# Substitutions in a nanobody against a LytTr domain protein

The target was a LytTr DNA-binding domain-containing protein from Prolixibacteraceae, possibly a single domain of it.

Target sequence: MHRILLHTSDSIHLIPKSDILYCKSTNSYTTFYFVNRQPIVVSRNIKEFEQQLIPFNFFRPHQSFLVNLEHLVKIDKAHGYFLILKNNIQVPTSSRKKKELIQILHSQLQIQTETKRIQI

Starting nanobody: QVQLQESGGGLVQAGGSLRLSCAASGRIYSNYLMGWFRQAPGKEREFVAAVRWSSGSTYNADSVKGRFTISRDNAKNTVSLQMNSLKPEDTAVYYCAAIVPGGLRGEYSYYWGQGTQVTVSS

Co-folded model of the target and the binder:
């Protein structure tokens, strides 16, 4: 199923993973931000959601952020590799996660280079 | 493109252990997640565990945390799943998967093995 269950105090939300833009940790709460709906706050740790969502194209660039790479627009290399998502949302990348992010970028660039060679 | 072959499935009693192995042929890029999903009859395929090929970081579904351990061997191009304290609800076909993360356009994909049956009897 392409949905995640988000439990709030008064509701259980069935949310398509593709609707999730990013998550932000604040104290003991995780706020889910979406492409086209109002945020949902849950009283669970962002690490738990990282475990559930990482196989579905999510990435943890910072201890306080979990990002859906489906909505990544560009990466600002000049200002510390912060991520720019849909709706011009900007998410920081910690220095410890920069290496893993660069590895993701290099693999994508390698795939694109191989495709260009075949077209010649 | 990568081809995946699972092994190690079988019948085991509740409380027992089993070790699954997945051999990959073809190129595994550093940013891939390699791992396992499972599907019980009449249910959707669900995530079990994965490892980031480059860093070795592991990820586990809540239902198997503390009982299952995923590991990789880069030299042999293999991923293994050690399953301990097995329960009847762990009964499923287990699929090895290569999870290719999306690029700047958000396109991501999966490569699947053929699956191996795990049956846990009470």
């Amino acid at each position: 199923m392409h949905r995640i269950l988000l439990h709030t105090s008064d509701s259980i939300h069935l949310i398509p993973k593709s609707d999730i833009l990013y998550c932000k940790s604040t104290n003991s709460y995780t706020t889910f931000y979406f492409v086209n709906r109002q945020p949902i706050v849950v009283s669970r740790n962002i690490k738990e959601f990282e475990q559930q969502l990482i196989p579905f194209n999510f990435f943890r660039p910072h201890q306080s952020f979990l990002v859906n790479l489906e909505h990544l627009v560009k990466i600002d290399k000049a200002h510390g590799y912060f991520l720019i998502l849909k709706n011009n949302i900007q998410v920081p990348t910690s220095s410890r996660k920069k290496k893993e992010l660069i590895q993701i970028l290099h693999s994508q660039l390698q795939i694109q280079t191989e495709t260009k060679r075949i077209q010649i | 493109q990568v081809q995946l072959q699972e092994s190690g499935g079988g019948l085991v009693q509740a409380g027992g252990s089993l070790r699954l192995s997945c051999a990959a042929s073809g190129r595994i890029y550093s940013n891939y997640l390699m791992g396992w999903f499972r599907q019980a009859p009449g249910k959707e395929r669900e995530f079990v565990a994965a490892v980031r090929w480059s860093s070795g970081s592991t990820y586990n579904a809540d239902s198997v945390k503390g009982r299952f351990t995923i590991s990789r061997d880069n030299a042999k191009n293999t991923v293994s799943l050690q399953m301990n304290s097995l329960k009847p609800e762990d009964t499923a076909v287990y699929y090895c998967a290569a999870i290719v993360p999306g690029g700047l356009r958000g396109e991501y994909s999966y490569y699947w093995g053929q699956g191996t049956q795990v049956t846990v009897s009470s």

All structures and outcomes here were computed, and none was tested experimentally. Numbering runs sequentially along each chain, without an antibody numbering scheme.

In the starting model, nanobody residues F47, I99 and Y110 gathered around target P55. CDR1 and CDR2 reached nearby target helices, while CDR3 also met target F56, N57 and L72. Each variant was compared with the parent sequence, the best design up to that point. Residues belong to the nanobody unless marked as the target's.

## Y59L/G106A

Introducing Y59L/G106A gave far looser predicted binding. Y59 in CDR2 had rested against target E50, Q51 and I54, whereas G106 in CDR3 only grazed the target. The variant could not be placed reliably. Losing the broad aromatic ring may have been costly, but the two effects were not separated. Neither substitution was kept.

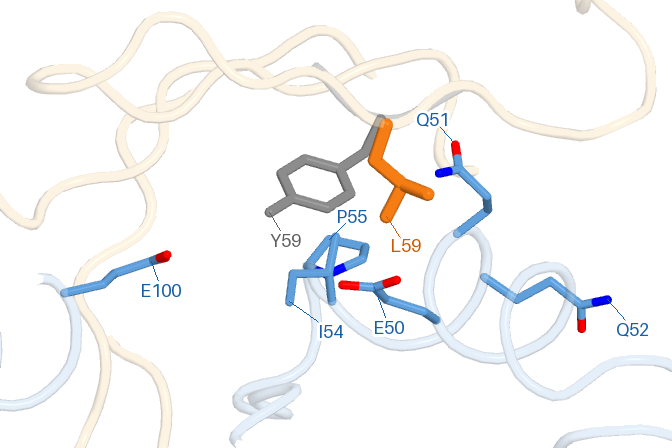
Y59L is overlaid on the earlier pose near target E50, Q51 and I54, with the old side chain gray, the new one orange and target residues blue. Dashes in these pictures mark polar contacts in a single prediction; some don't hold up in repeat predictions, and the text doesn't count them.

## R27K/T58V

With R27K/T58V, the nanobody ranked below the parent sequence in predicted binding. R27 in CDR1 had formed a salt bridge with target E114, and T58 in CDR2 had brushed target Q51. Lysine preserves the charge but offers fewer hydrogen bonds, and valine lacks threonine's hydroxyl. Without a dependable pose, neither could be singled out, and both were dropped.

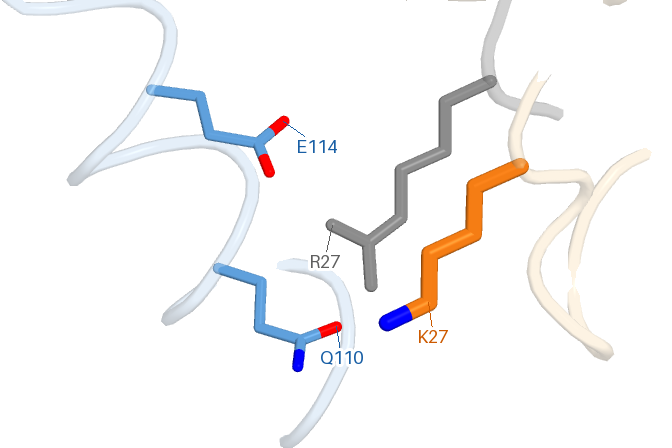
R27K is shown beside target Q110 and E114.

## G106Y

What G106Y produced was tighter predicted binding. Glycine had only skimmed target N57, L69 and E70, while tyrosine packed against target Q108. A side chain here probably gave CDR3 extra contact with that helix. This variant became the parent sequence.

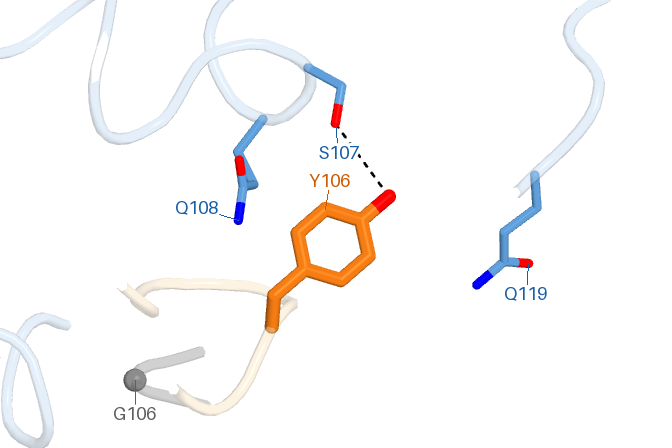
G106Y appears near target S107 and Q108, with the old binder overlaid on the new pose.

## I99V/Y110E

Against the parent sequence, I99V/Y110E was predicted to be far worse. Both CDR3 residues had engaged target P55, I99 by packing and Y110 by a hydrogen bond to its backbone. No credible pose emerged. Shortening one side chain and charging the other may have disrupted the fit around the proline, and the pair was discarded.

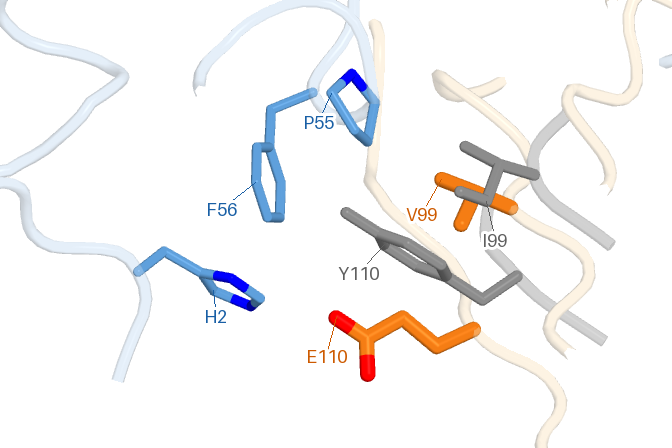
I99V/Y110E is shown with target H2, P55 and F56.

## P101D

When P101D was introduced, modelled binding loosened greatly. P101 in CDR3 had lain against target I104, and the variant had no reliable placement. Aspartate removes proline's backbone constraint and brings charge toward a hydrophobic neighbour, either of which could have mattered. Proline was retained.

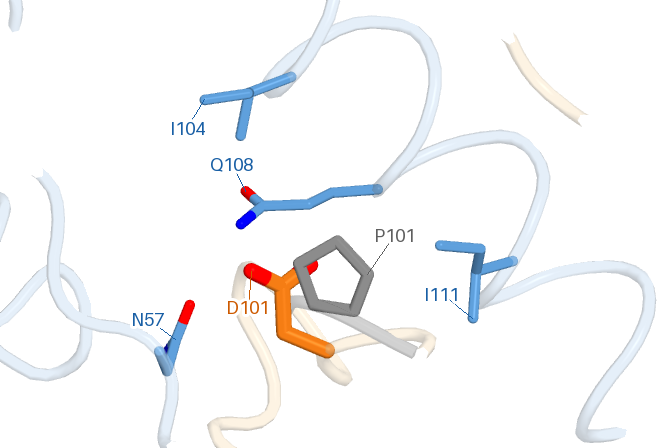
P101D is shown among target N57, I104 and Q108.

## L104R

With L104R, the nanobody's computed rank fell far below the parent sequence. L104 in CDR3 had made hydrophobic contact with target L72. The variant's pose was uncertain, but a long, charged side chain plausibly suited this nonpolar patch poorly. Leucine stayed.

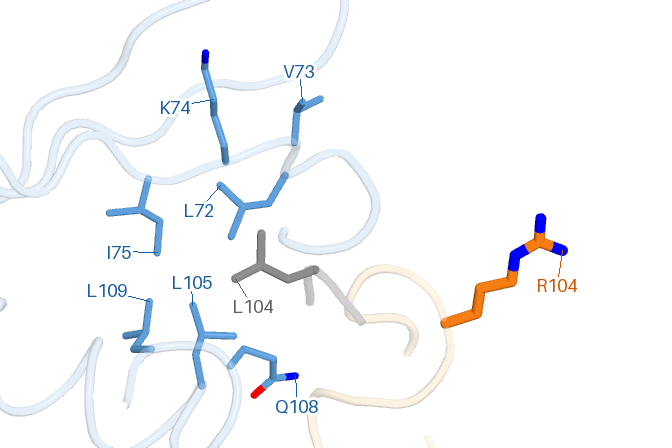
L104R is overlaid on the earlier pose near target L72, K74 and L105.

## Y108V

Y108V produced stronger predicted binding. In CDR3, tyrosine had touched target F56 and N57, whereas valine touched only N57. Elsewhere, L104 gained packing against target K74, and N31 lost a hydrogen bond to the backbone of target I104. The smaller residue may have let the loop settle more favorably. Y108V joined G106Y in the parent sequence.

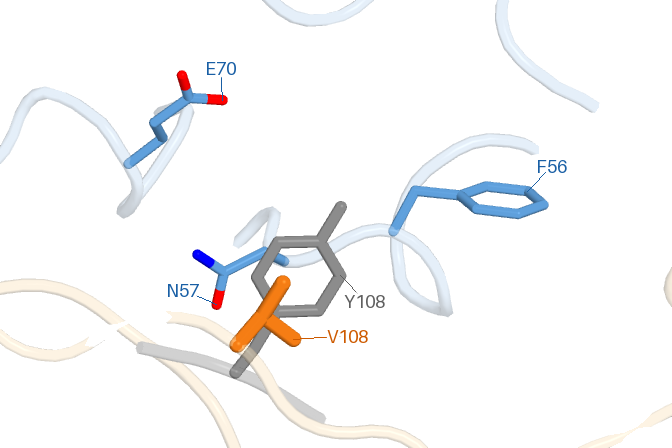
Y108V is shown beside target F56, N57 and E70.

## P101I

Relative to the parent sequence, P101I was computed to be much worse. Proline now made only glancing contact with target N57, L69 and Q108. Isoleucine packed against target N57, but L104 lost target L72 and K74, and framework F37 lost target F56. Together with P101D, this suggested that proline served mainly to shape the loop, and it was kept.

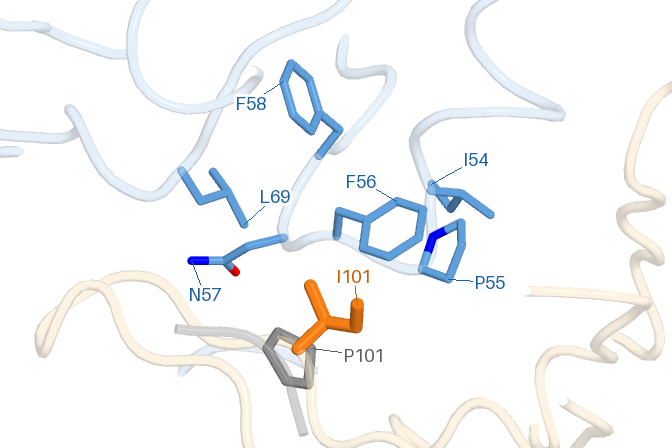
P101I is shown near target F56, N57 and L69.

## G102R

Introducing G102R led to much looser predicted binding. The backbone hydrogen bond from this CDR3 position switched from target N57 to target Q108, and the nanobody shifted. Y106 gained contacts with target N57 and L72, but L104 lost its packing against target L72, K74 and L105. The original arrangement probably had little room for a large side chain, and glycine remained.

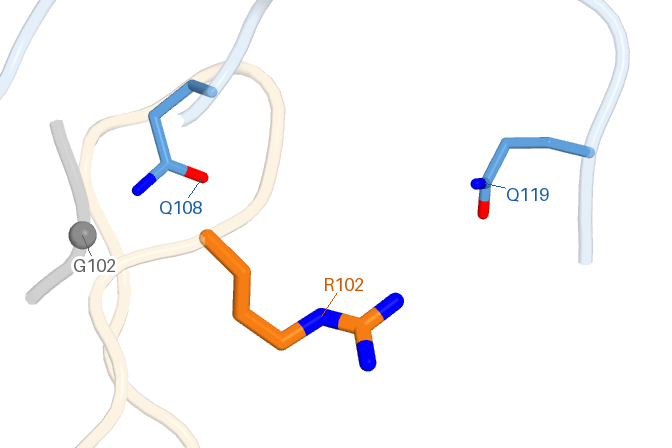
G102R appears near target Q108 and Q119, with the old binder overlaid on the new pose.

## Y110W

With Y110W, the nanobody was predicted to rank far below the parent sequence. Y110 had donated a hydrogen bond to the backbone of target P55, and the variant found no convincing pose. Tryptophan is bulkier and lacks the hydroxyl. Since the glutamate-containing variant also fared badly, tyrosine's particular reach and donor group seemed important. Y110 was retained.

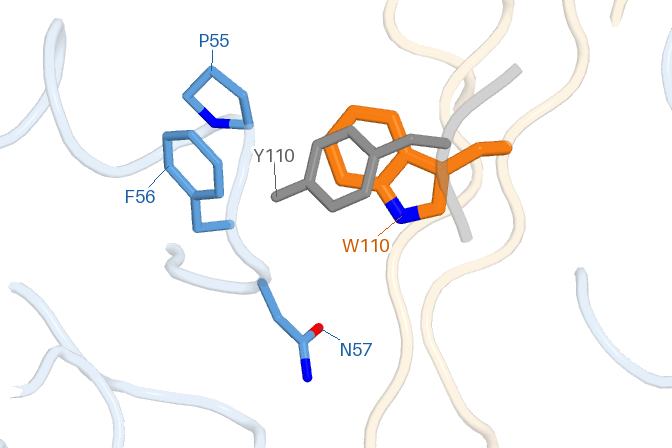
Y110W is shown with target P55, F56 and N57.

## I99Q/V108Y

What I99Q/V108Y produced was far weaker modelled binding. Q99 still packed against target P55 and added a hydrogen bond to its backbone, and L33 also gained contact there. However, the restored Y108 had no stable partner, where valine had met target N57, and L104 lost target L72, K74 and L105. Those losses apparently outweighed the gains, and neither substitution was carried forward.

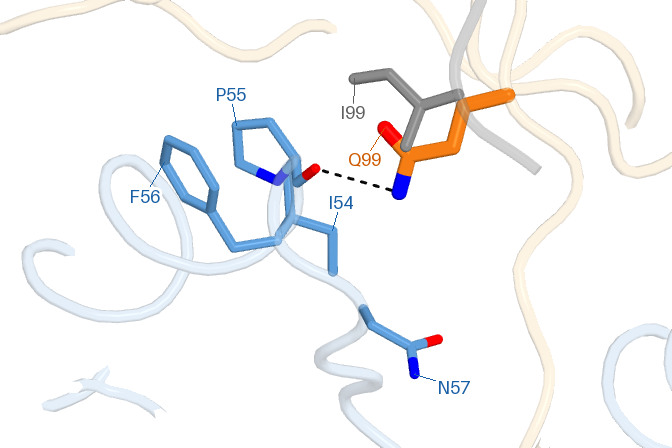
I99Q is shown beside target I54, P55 and F56.

## Y59D/G102L

Compared with the parent sequence, Y59D/G102L was far worse in the prediction. Y59 had covered target E50, Q51 and I54, and the G102 backbone had bonded to target N57. The variant could not be positioned with confidence. Aspartate might be repelled by target E50, and leucine might crowd the loop, but their shares were unknown. Both were dropped.

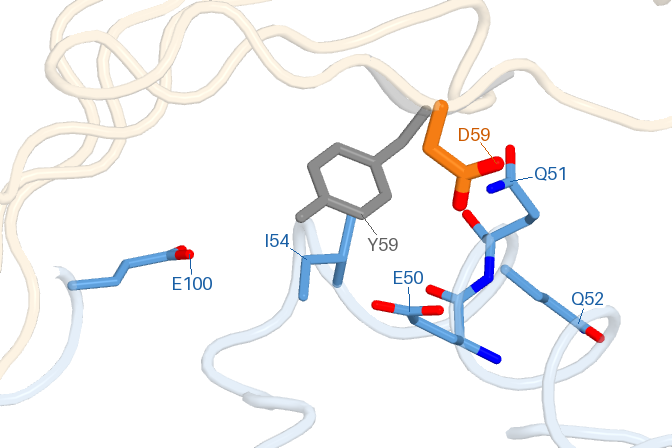
Y59D is overlaid on the earlier pose near target E50, Q51 and I54.

## L104P

Introducing L104P greatly loosened predicted binding. Leucine had packed against target L72, K74 and L105, with a backbone-to-backbone hydrogen bond to target L72. Proline, which has no amide hydrogen, lost that bond and the contact with target K74. N31 gained a hydrogen bond to the backbone of target Q103, seemingly too little to compensate. Leucine was kept.

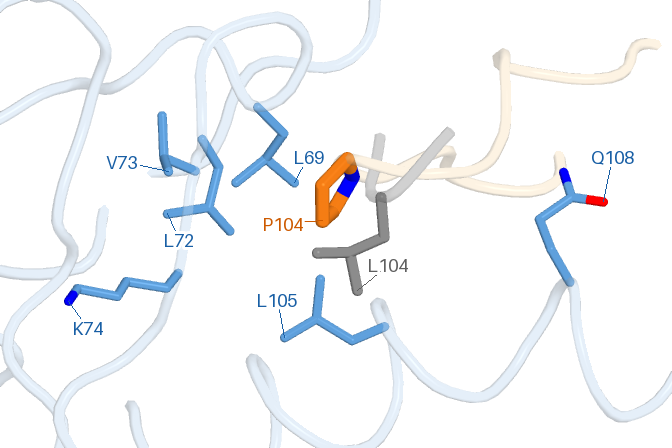
L104P is shown against target L72, K74 and L105.

## S55N/Y106A

With S55N/Y106A, the nanobody ranked above the parent sequence in predicted binding. S55 in CDR2 had lacked a consistent partner, and asparagine only brushed target E100. Alanine kept tyrosine's packing against target Q108 but gave up its packing and hydrogen bond with target Q112. Meanwhile, R52 gained contact with target I104, and N31 regained its hydrogen bond to that residue's backbone. The pair may have improved the fit along this helix, though neither could be credited alone. Both were carried forward.

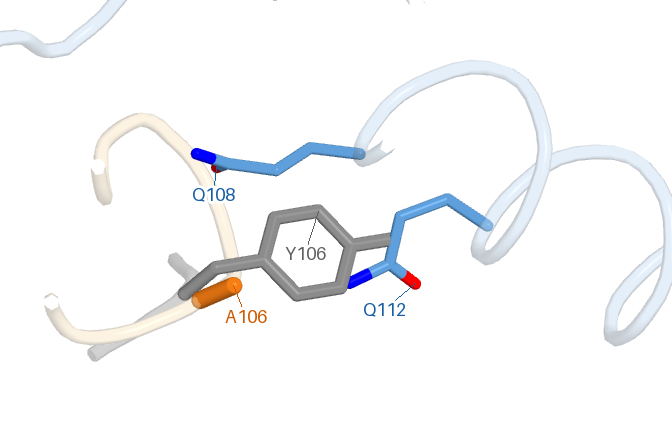
Y106A is shown beside target Q108 and Q112.

## Y59R

What Y59R produced was far weaker computed binding. Tyrosine had lain across target E50, Q51 and I54, while the arginine variant had no trustworthy pose. Variants carrying leucine or aspartate here had also fared badly, suggesting that the aromatic ring suited this surface better than a charged or aliphatic side chain. Tyrosine stayed.

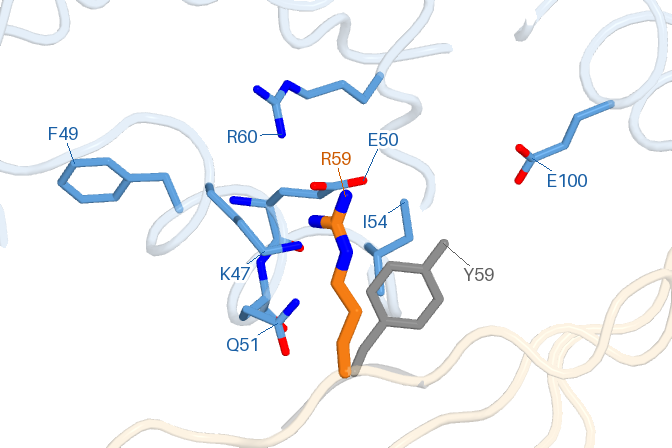
Y59R is overlaid on the earlier pose near target E50, Q51 and I54.

## S55N/G106A/Y108V

The best design overall carried S55N/G106A/Y108V relative to the start, and ranked far above it in predicted binding, with a confidently modelled interface.

Final nanobody: QVQLQESGGGLVQAGGSLRLSCAASGRIYSNYLMGWFRQAPGKEREFVAAVRWSNGSTYNADSVKGRFTISRDNAKNTVSLQMNSLKPEDTAVYYCAAIVPGGLRAEVSYYWGQGTQVTVSS

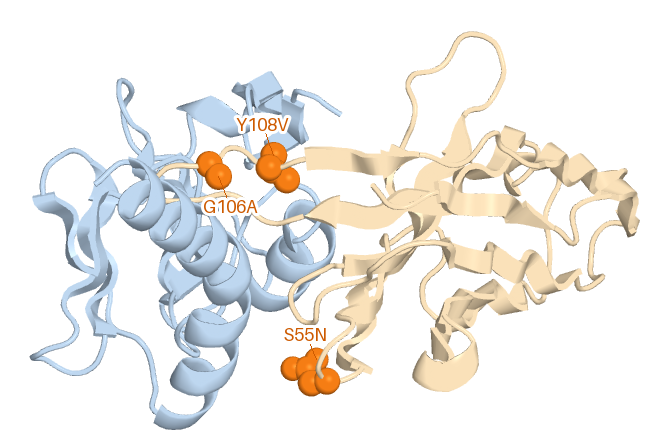
The final complex is shown with the target pale blue, the nanobody pale orange and the side chains of S55N/G106A/Y108V as orange spheres.

The predictions favored tyrosine at 59, across target E50, Q51 and I54, and at 110, bonded to the backbone of target P55. Leucine at 104 supplied nonpolar packing against target L72 and K74, and P101 and G102 appeared to hold CDR3 in the shape that allowed it. Hydrophobic F47 and I99 flanked target P55, while R52 and D62 formed salt bridges with target E100 and R44, although none of these four was substituted alone.

There was more freedom at 106, where tyrosine and alanine both reached target Q108, and at 108, where compact valine was preferred to tyrosine beside target N57. The predictions argued against charge at 59, 101 or 104, bulk at 102, proline at 104 and tryptophan at 110. Overall, they favored preserving the contacts of L104 over gaining new ones at their expense.